# Substitutions in a minibinder against a Nakamurella antarctica phosphatase

The target is a protein-tyrosine-phosphatase from Nakamurella antarctica, possibly a single domain of the protein. Every structure and effect reported here comes from computation, not measurement.

Target sequence: MQTSDSRLHVSIICTGNICRSPIGEHVLRAAIAEAGLSEQVRVSSAGTGSWHVGQGANPPAAKVLADHGYPHDHVAQQITAEKLDRIDLALAADRGHLHDLLQLRPDPTGERVMLLRSFDPTSDGASDVPDPYGRDEAEFVRVLKMIEAAVPGVVAEISRRLQSRSSSPADAPFEPTP

Starting design: MVREFIRLLRTSPEALRILREGARRLRSGERRFERRVRRFLRREGLSEYLYYYFYHYAAYYRRRGEEPL

The 69-residue binder meets the target mainly through its fourth helix, where Tyr49, Tyr52, Tyr53, His56, Tyr57, Tyr60 and Arg64 line up along the target helix spanning Lys145 to Gln163. Binder Val2, Ile6 and Leu69 rest on a neighbouring target patch made of Phe119, Pro121 and Thr122, while binder Met1 reaches target Arg160. Each mutant is built from and compared with the working design, the best one so far.

## 1. I6V

I6V is predicted to impair binding. In the binder's first helix, valine still touches target Pro121, as isoleucine does. Being a carbon shorter, it may cover the proline less well, and new contacts from binder Tyr53 and Tyr57 to target Gly153 do not compensate.

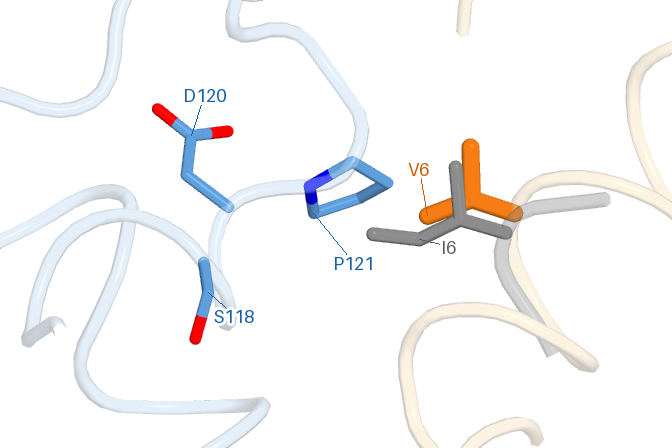
I6V near target Ser118, Asp120 and Pro121, with the old side chain gray, the new one orange and target residues blue. Throughout, dashed lines are the polar contacts of just the one model drawn; the description keeps to bonds found in a majority of the models.

## 2. V2L, Y53V, Y57A

Together, V2L, Y53V and Y57A are predicted to impair binding severely. No reliable complex emerges. In the working design, Val2 touches target Phe119, Tyr53 hydrogen-bonds to target Glu157, and Tyr57 lies on target Pro121, Pro152 and Gly153. Losing both rings probably hollows out the interface, though no substitution is isolated.

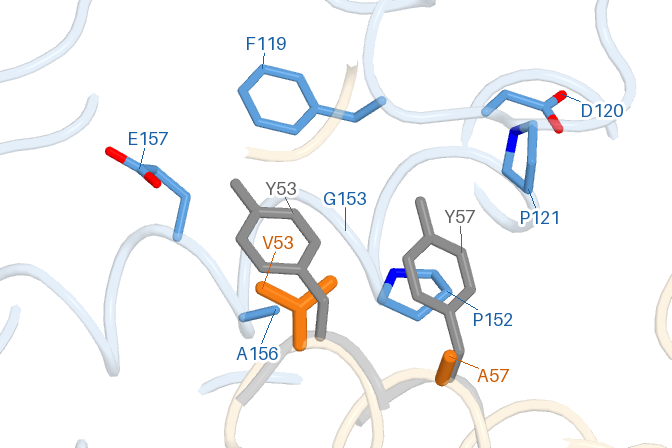
Y57A and Y53V, overlaid on the earlier pose, near target Pro121, Pro152, Ala156 and Glu157.

## 3. V2S

The prediction for V2S is impaired binding. Serine keeps valine's contact with target Phe119, and binder Arg10, Tyr53 and Tyr55 gain contacts elsewhere. A polar hydroxyl may simply be a poorer neighbour for that aromatic ring than a hydrocarbon side chain.

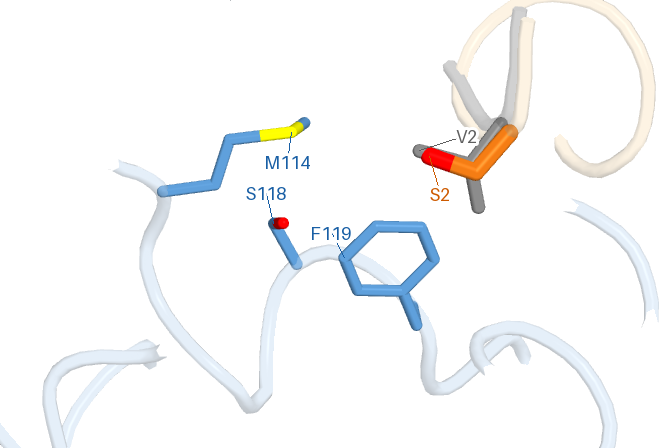
V2S beside target Met114, Ser118 and Phe119.

## 4. H56F

H56F is predicted to improve binding. Midway along the fourth helix, histidine touches target Val155 and Ala156 and hydrogen-bonds to Ser159. Phenylalanine gives up that bond, keeps the packing and also reaches target Ala35, Pro152 and Phe174. These surroundings are largely nonpolar, which probably suits the more hydrophobic ring. H56F enters the working design.

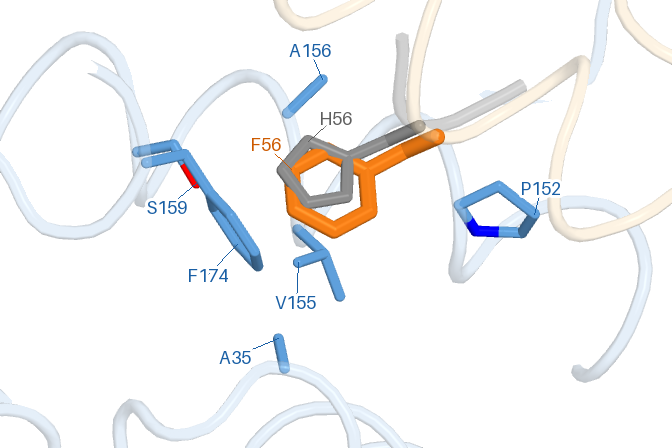
H56F among target Ala35, Pro152, Val155, Ala156, Ser159 and Phe174.

## 5. Y60S

A large impairment of binding is predicted for Y60S. Binder Tyr60, one turn beyond Phe56, covers target Glu148, Ala149 and Pro152. With serine the binder finds no dependable placement, presumably because so short a side chain leaves that surface bare.

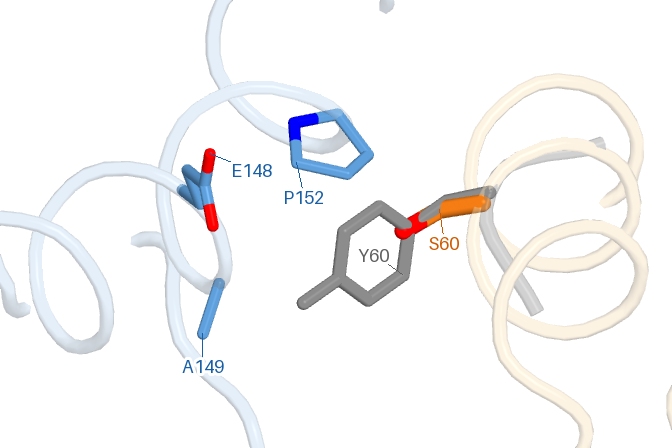
Y60S, overlaid on the earlier pose, near target Glu148, Ala149 and Pro152.

## 6. Y57S

Y57S is predicted to impair binding sharply. The binder's position becomes uncertain. Tyr57 hydrogen-bonds to the backbone of target Phe119 and bridges the Pro121 loop and the helix at Pro152 and Gly153. Serine likely lacks the bulk to span that gap.

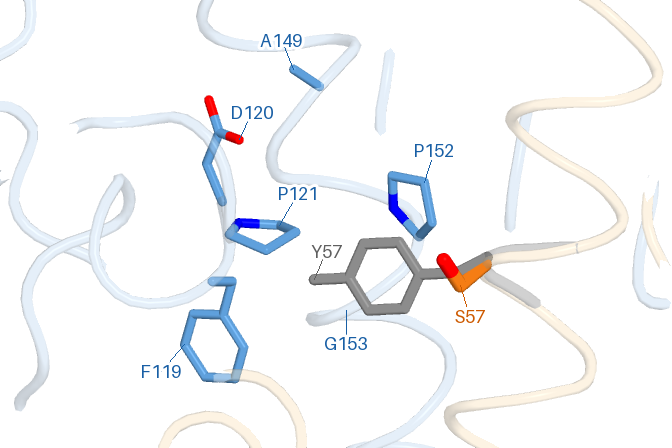
Y57S, overlaid on the earlier pose, near target Phe119, Pro121, Pro152 and Gly153.

## 7. Y60L

With Y60L, predicted binding is greatly impaired. Leucine, like serine, yields no trustworthy complex. Hydrophobicity alone therefore seems insufficient over target Glu148, Ala149 and Pro152, where tyrosine's flat face, reach or hydroxyl may be needed.

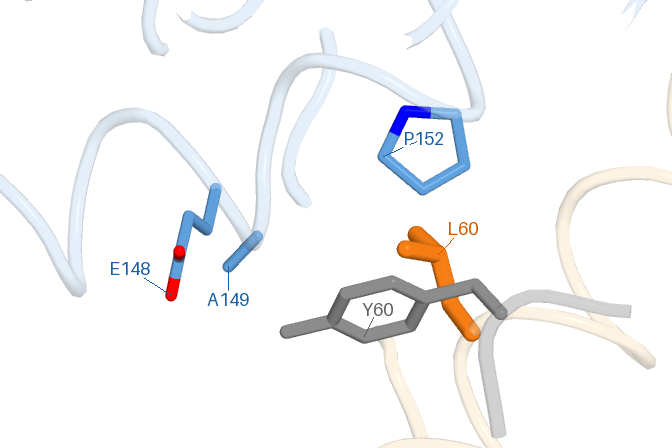
Y60L, overlaid on the earlier pose, beside target Glu148, Ala149 and Pro152.

## 8. Y51Q

Y51Q is predicted to impair binding heavily. The complex cannot be modelled with confidence, although Tyr51, on the fourth helix, has no consistent contact with the target. The contacts do not explain this; the tyrosine may support the binder's own fold.

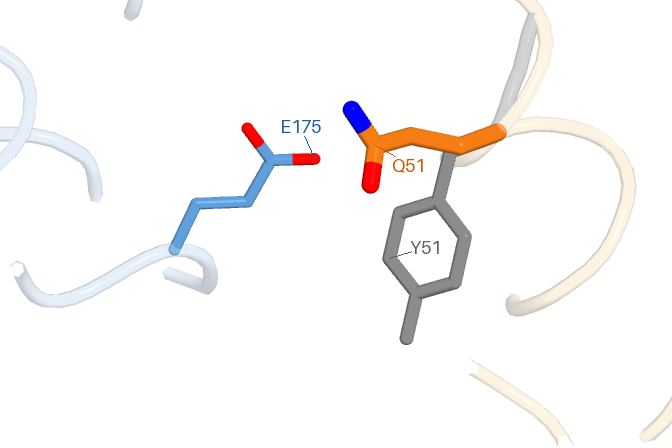
Y51Q, overlaid on the earlier pose, with target Glu175.

## 9. R38Y, F56W, Y57L

Combining R38Y, F56W and Y57L is predicted to impair binding greatly. No clear arrangement results. Arg38, in the binder's third helix, has no stable target contact to lose. Tryptophan might crowd target Val155 and Ala156, and leucine removes the ring between target Pro121 and Pro152, but these effects cannot be separated.

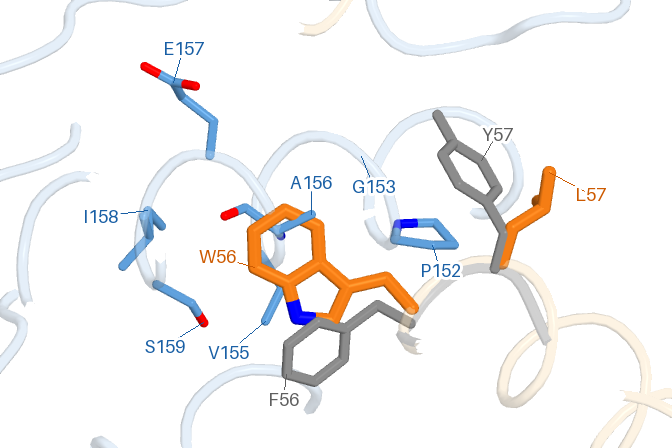
F56W and Y57L, overlaid on the earlier pose, near target Pro152, Gly153, Val155 and Ala156.

## 10. M1S, Y57F

The pair M1S and Y57F brings a steep predicted impairment of binding. The binder's placement is unreliable. Serine shortens the N-terminal side chain that rests on target Arg160, while phenylalanine keeps the ring at 57 but cannot hydrogen-bond to the backbone of target Phe119. This mutant cannot show whether one change or the pairing is responsible.

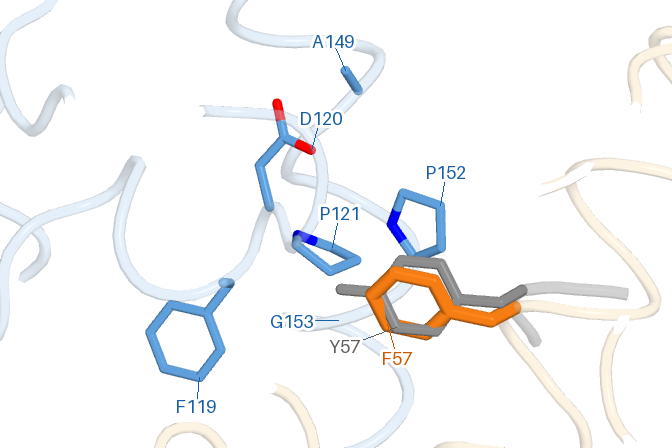
Y57F near target Phe119, Pro121, Pro152 and Gly153.

## 11. Y51F, Y53V, R63K

Y51F, Y53V and R63K are jointly predicted to impair binding by a wide margin. Position 51 stays off the interface. Valine at 53 retains only target Ala156, losing Gly153 and the hydrogen bond to Glu157. Lysine fails to keep Arg63's salt bridge to target Glu34, and binder Tyr60 leaves target Glu148. These losses plausibly outweigh the contacts gained by binder Val2 and Tyr57.

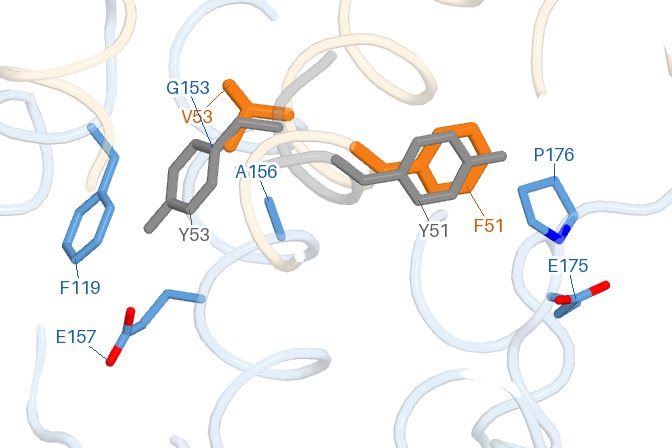
Y53V and Y51F with target Gly153, Ala156, Glu157 and Glu175.

## 12. R10A, Y55N, Y57I

For R10A, Y55N and Y57I, binding is predicted to be badly impaired. No credible complex forms. Alanine cannot make Arg10's hydrogen bond to the backbone of target Pro121, asparagine replaces the ring touching target Phe174, and isoleucine replaces the ring between the target prolines. Any of these could contribute.

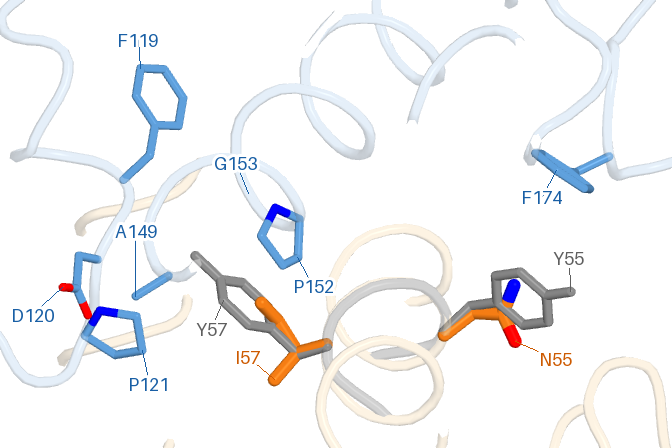
Y57I and Y55N, overlaid on the earlier pose, near target Pro121, Pro152 and Phe174.

## 13. V2A, Y51L

V2A with Y51L is predicted to impair binding. The binder sits differently, and alanine only grazes target Pro121, whereas valine rests on target Phe119. Leucine at 51, like tyrosine, has no lasting target contact. Either substitution could be behind the shift.

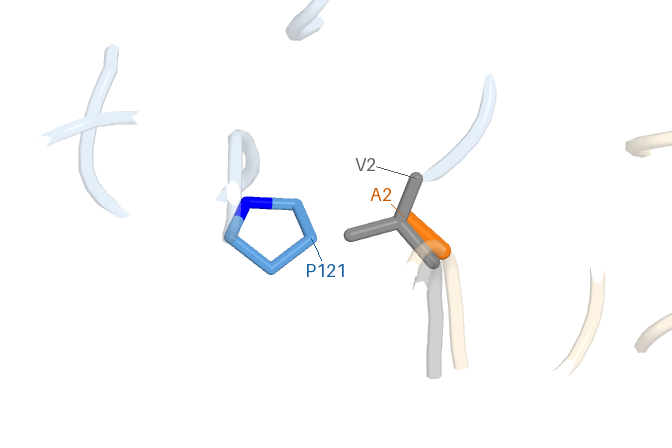
V2A near target Pro121, with the old binder overlaid on the new pose.

## 14. Y51A, Y52F, F56N

A major impairment of binding is predicted for Y51A, Y52F and F56N. Phenylalanine at 52 preserves tyrosine's packing on target Ala156, Ser159, Arg160 and Gln163, and alanine at 51 now touches target Phe174. The small, polar asparagine at 56 loses target Ala35 and Phe174. That is the visible cost, though removing Tyr51 may matter too.

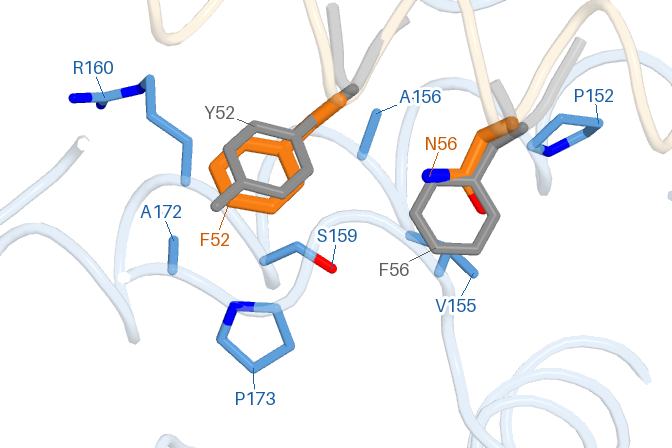
Y52F and F56N near target Pro152, Val155, Ala156, Ser159 and Arg160.

## 15. I6N, Y57W, L69F

The mutant carrying I6N, Y57W and L69F is predicted to impair binding. Asparagine stays on target Pro121 and adds a hydrogen bond to the backbone of target Ser118, while phenylalanine keeps Leu69's contacts at the C-terminus. Tryptophan retains Tyr57's packing without its hydrogen bond. Binder Tyr60 loses target Glu148 and Ala149, perhaps displaced by the larger ring nearby.

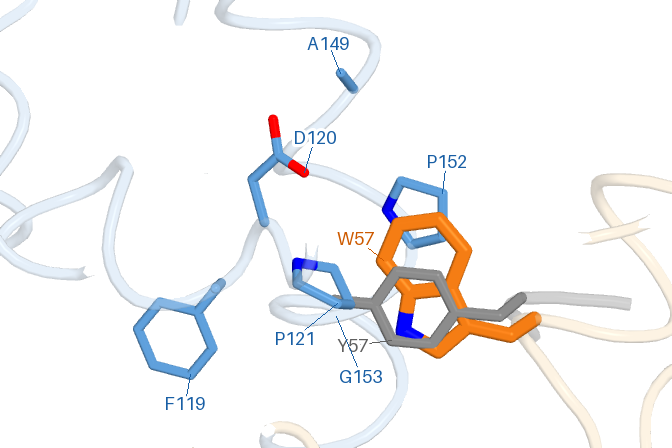
Y57W near target Phe119, Pro121, Ala149, Pro152 and Gly153.

## 16. Y49D, Y55F, Y57F

Y49D, Y55F and Y57F together are predicted to improve binding. Aspartate at 49 loses target Gln163 but stays on Arg160, where a negative charge should be welcome. Position 55 no longer holds its contact with target Phe174. Phe57 keeps target Pro121, Pro152 and Gly153, so the tyrosine's hydrogen bond is dispensable here, despite mutant 10. No substitution can be credited alone, and all three are carried forward.

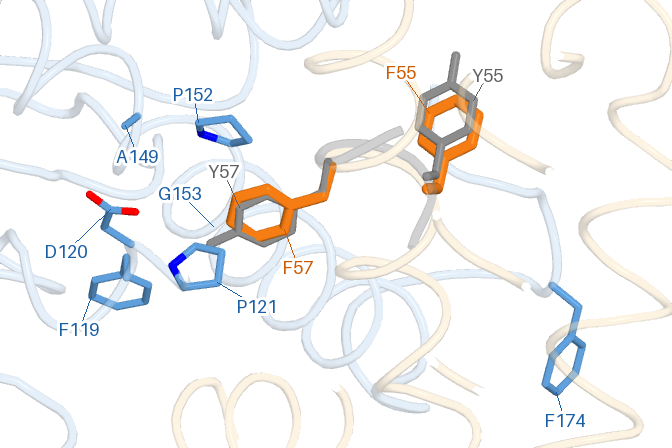
Y57F and Y55F near target Phe119, Pro121, Pro152 and Phe174.

## 17. V2A, F57H

Predicted binding improves with V2A and F57H. Alanine drops target Ser118 but keeps Phe119, and histidine leaves target Gly153 but still puts a ring against Pro121 and Pro152. Binder Asp49 now forms a salt bridge with target Arg160, and binder Phe56 trades target Pro152 for Ser159. The smaller side chains may let the binder settle more favorably. Both join the working design.

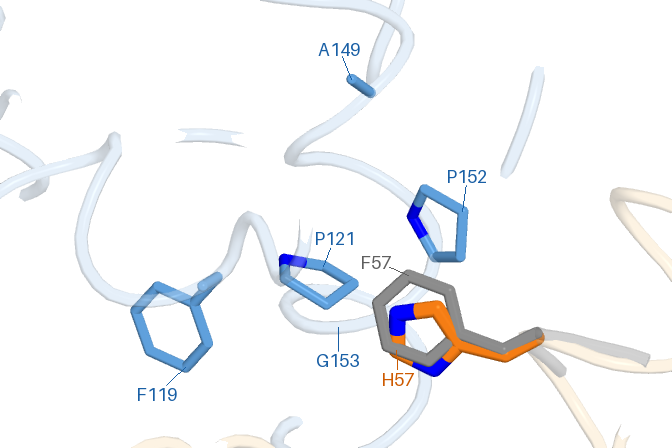
F57H near target Phe119, Pro121, Pro152 and Gly153.

## 18. Y52F, F56E

Y52F with F56E is predicted to impair binding drastically. The binder has no well-defined placement. Phenylalanine at 52 preserves the packing in mutant 14, so the likelier cause is glutamate, which would put a charge against nonpolar target Ala35, Val155 and Ala156. Neither change is tested alone.

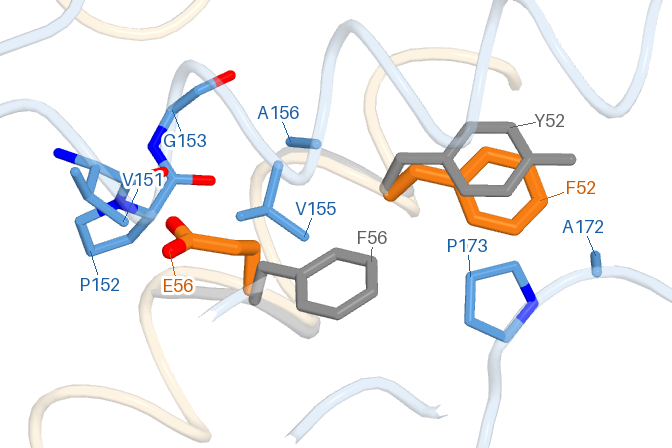
Y52F and F56E, overlaid on the earlier pose, near target Pro152, Val155 and Ala156.

## What the predictions favor

The best design is mutant 17, which differs from the start by V2A, Y49D, Y55F, H56F and Y57H. Its interface is modelled with confidence, and it is predicted to bind far better than the starting design.

Final design: MAREFIRLLRTSPEALRILREGARRLRSGERRFERRVRRFLRREGLSEDLYYYFFFHAAYYRRRGEEPL

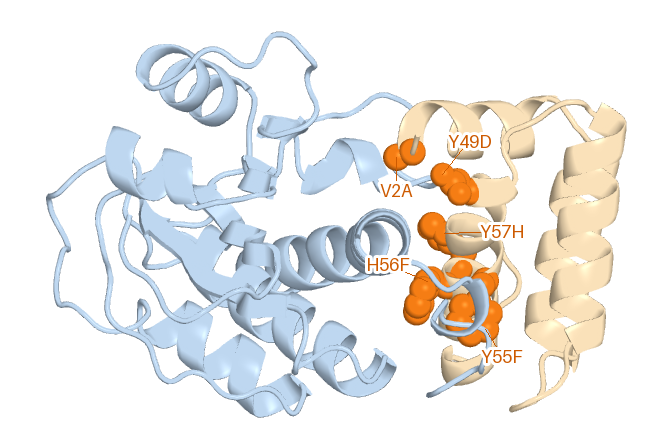
The final complex, with the target pale blue, the binder pale orange and side chains that differ from the start as orange spheres.

The predictions favor a row of rings along the binder's fourth helix. The clearest preferences are phenylalanine at 56, against target Ala35, Val155 and Ala156, and tyrosine at 60, over target Glu148 and Pro152. Position 57 appears to need a ring between target Pro121 and Pro152, with histidine or phenylalanine serving in the right background. Binder Tyr52 and Tyr53 cover the target helix around Ala156, with Tyr53 hydrogen-bonding to Glu157, and binder Phe55 lies on target Pro173, Phe174 and Pro176 in the final model.

At the edges, the favored design pairs binder Asp49 with target Arg160 and binder Arg63 with target Glu34, although neither salt bridge is tested alone. On the first helix, it keeps isoleucine at 6 against target Pro121 and a small nonpolar residue at 2 against target Phe119.

The predictions argue against serine at binder positions 2, 57 and 60, leucine at 60 and valine at 6. On the weaker evidence of combined substitutions, they also disfavor aliphatic residues at 53 and 57, and asparagine or glutamate at 56. Binder Tyr51 is best left in place: it makes no persistent target contact, yet every mutant that replaces it is predicted to bind less well.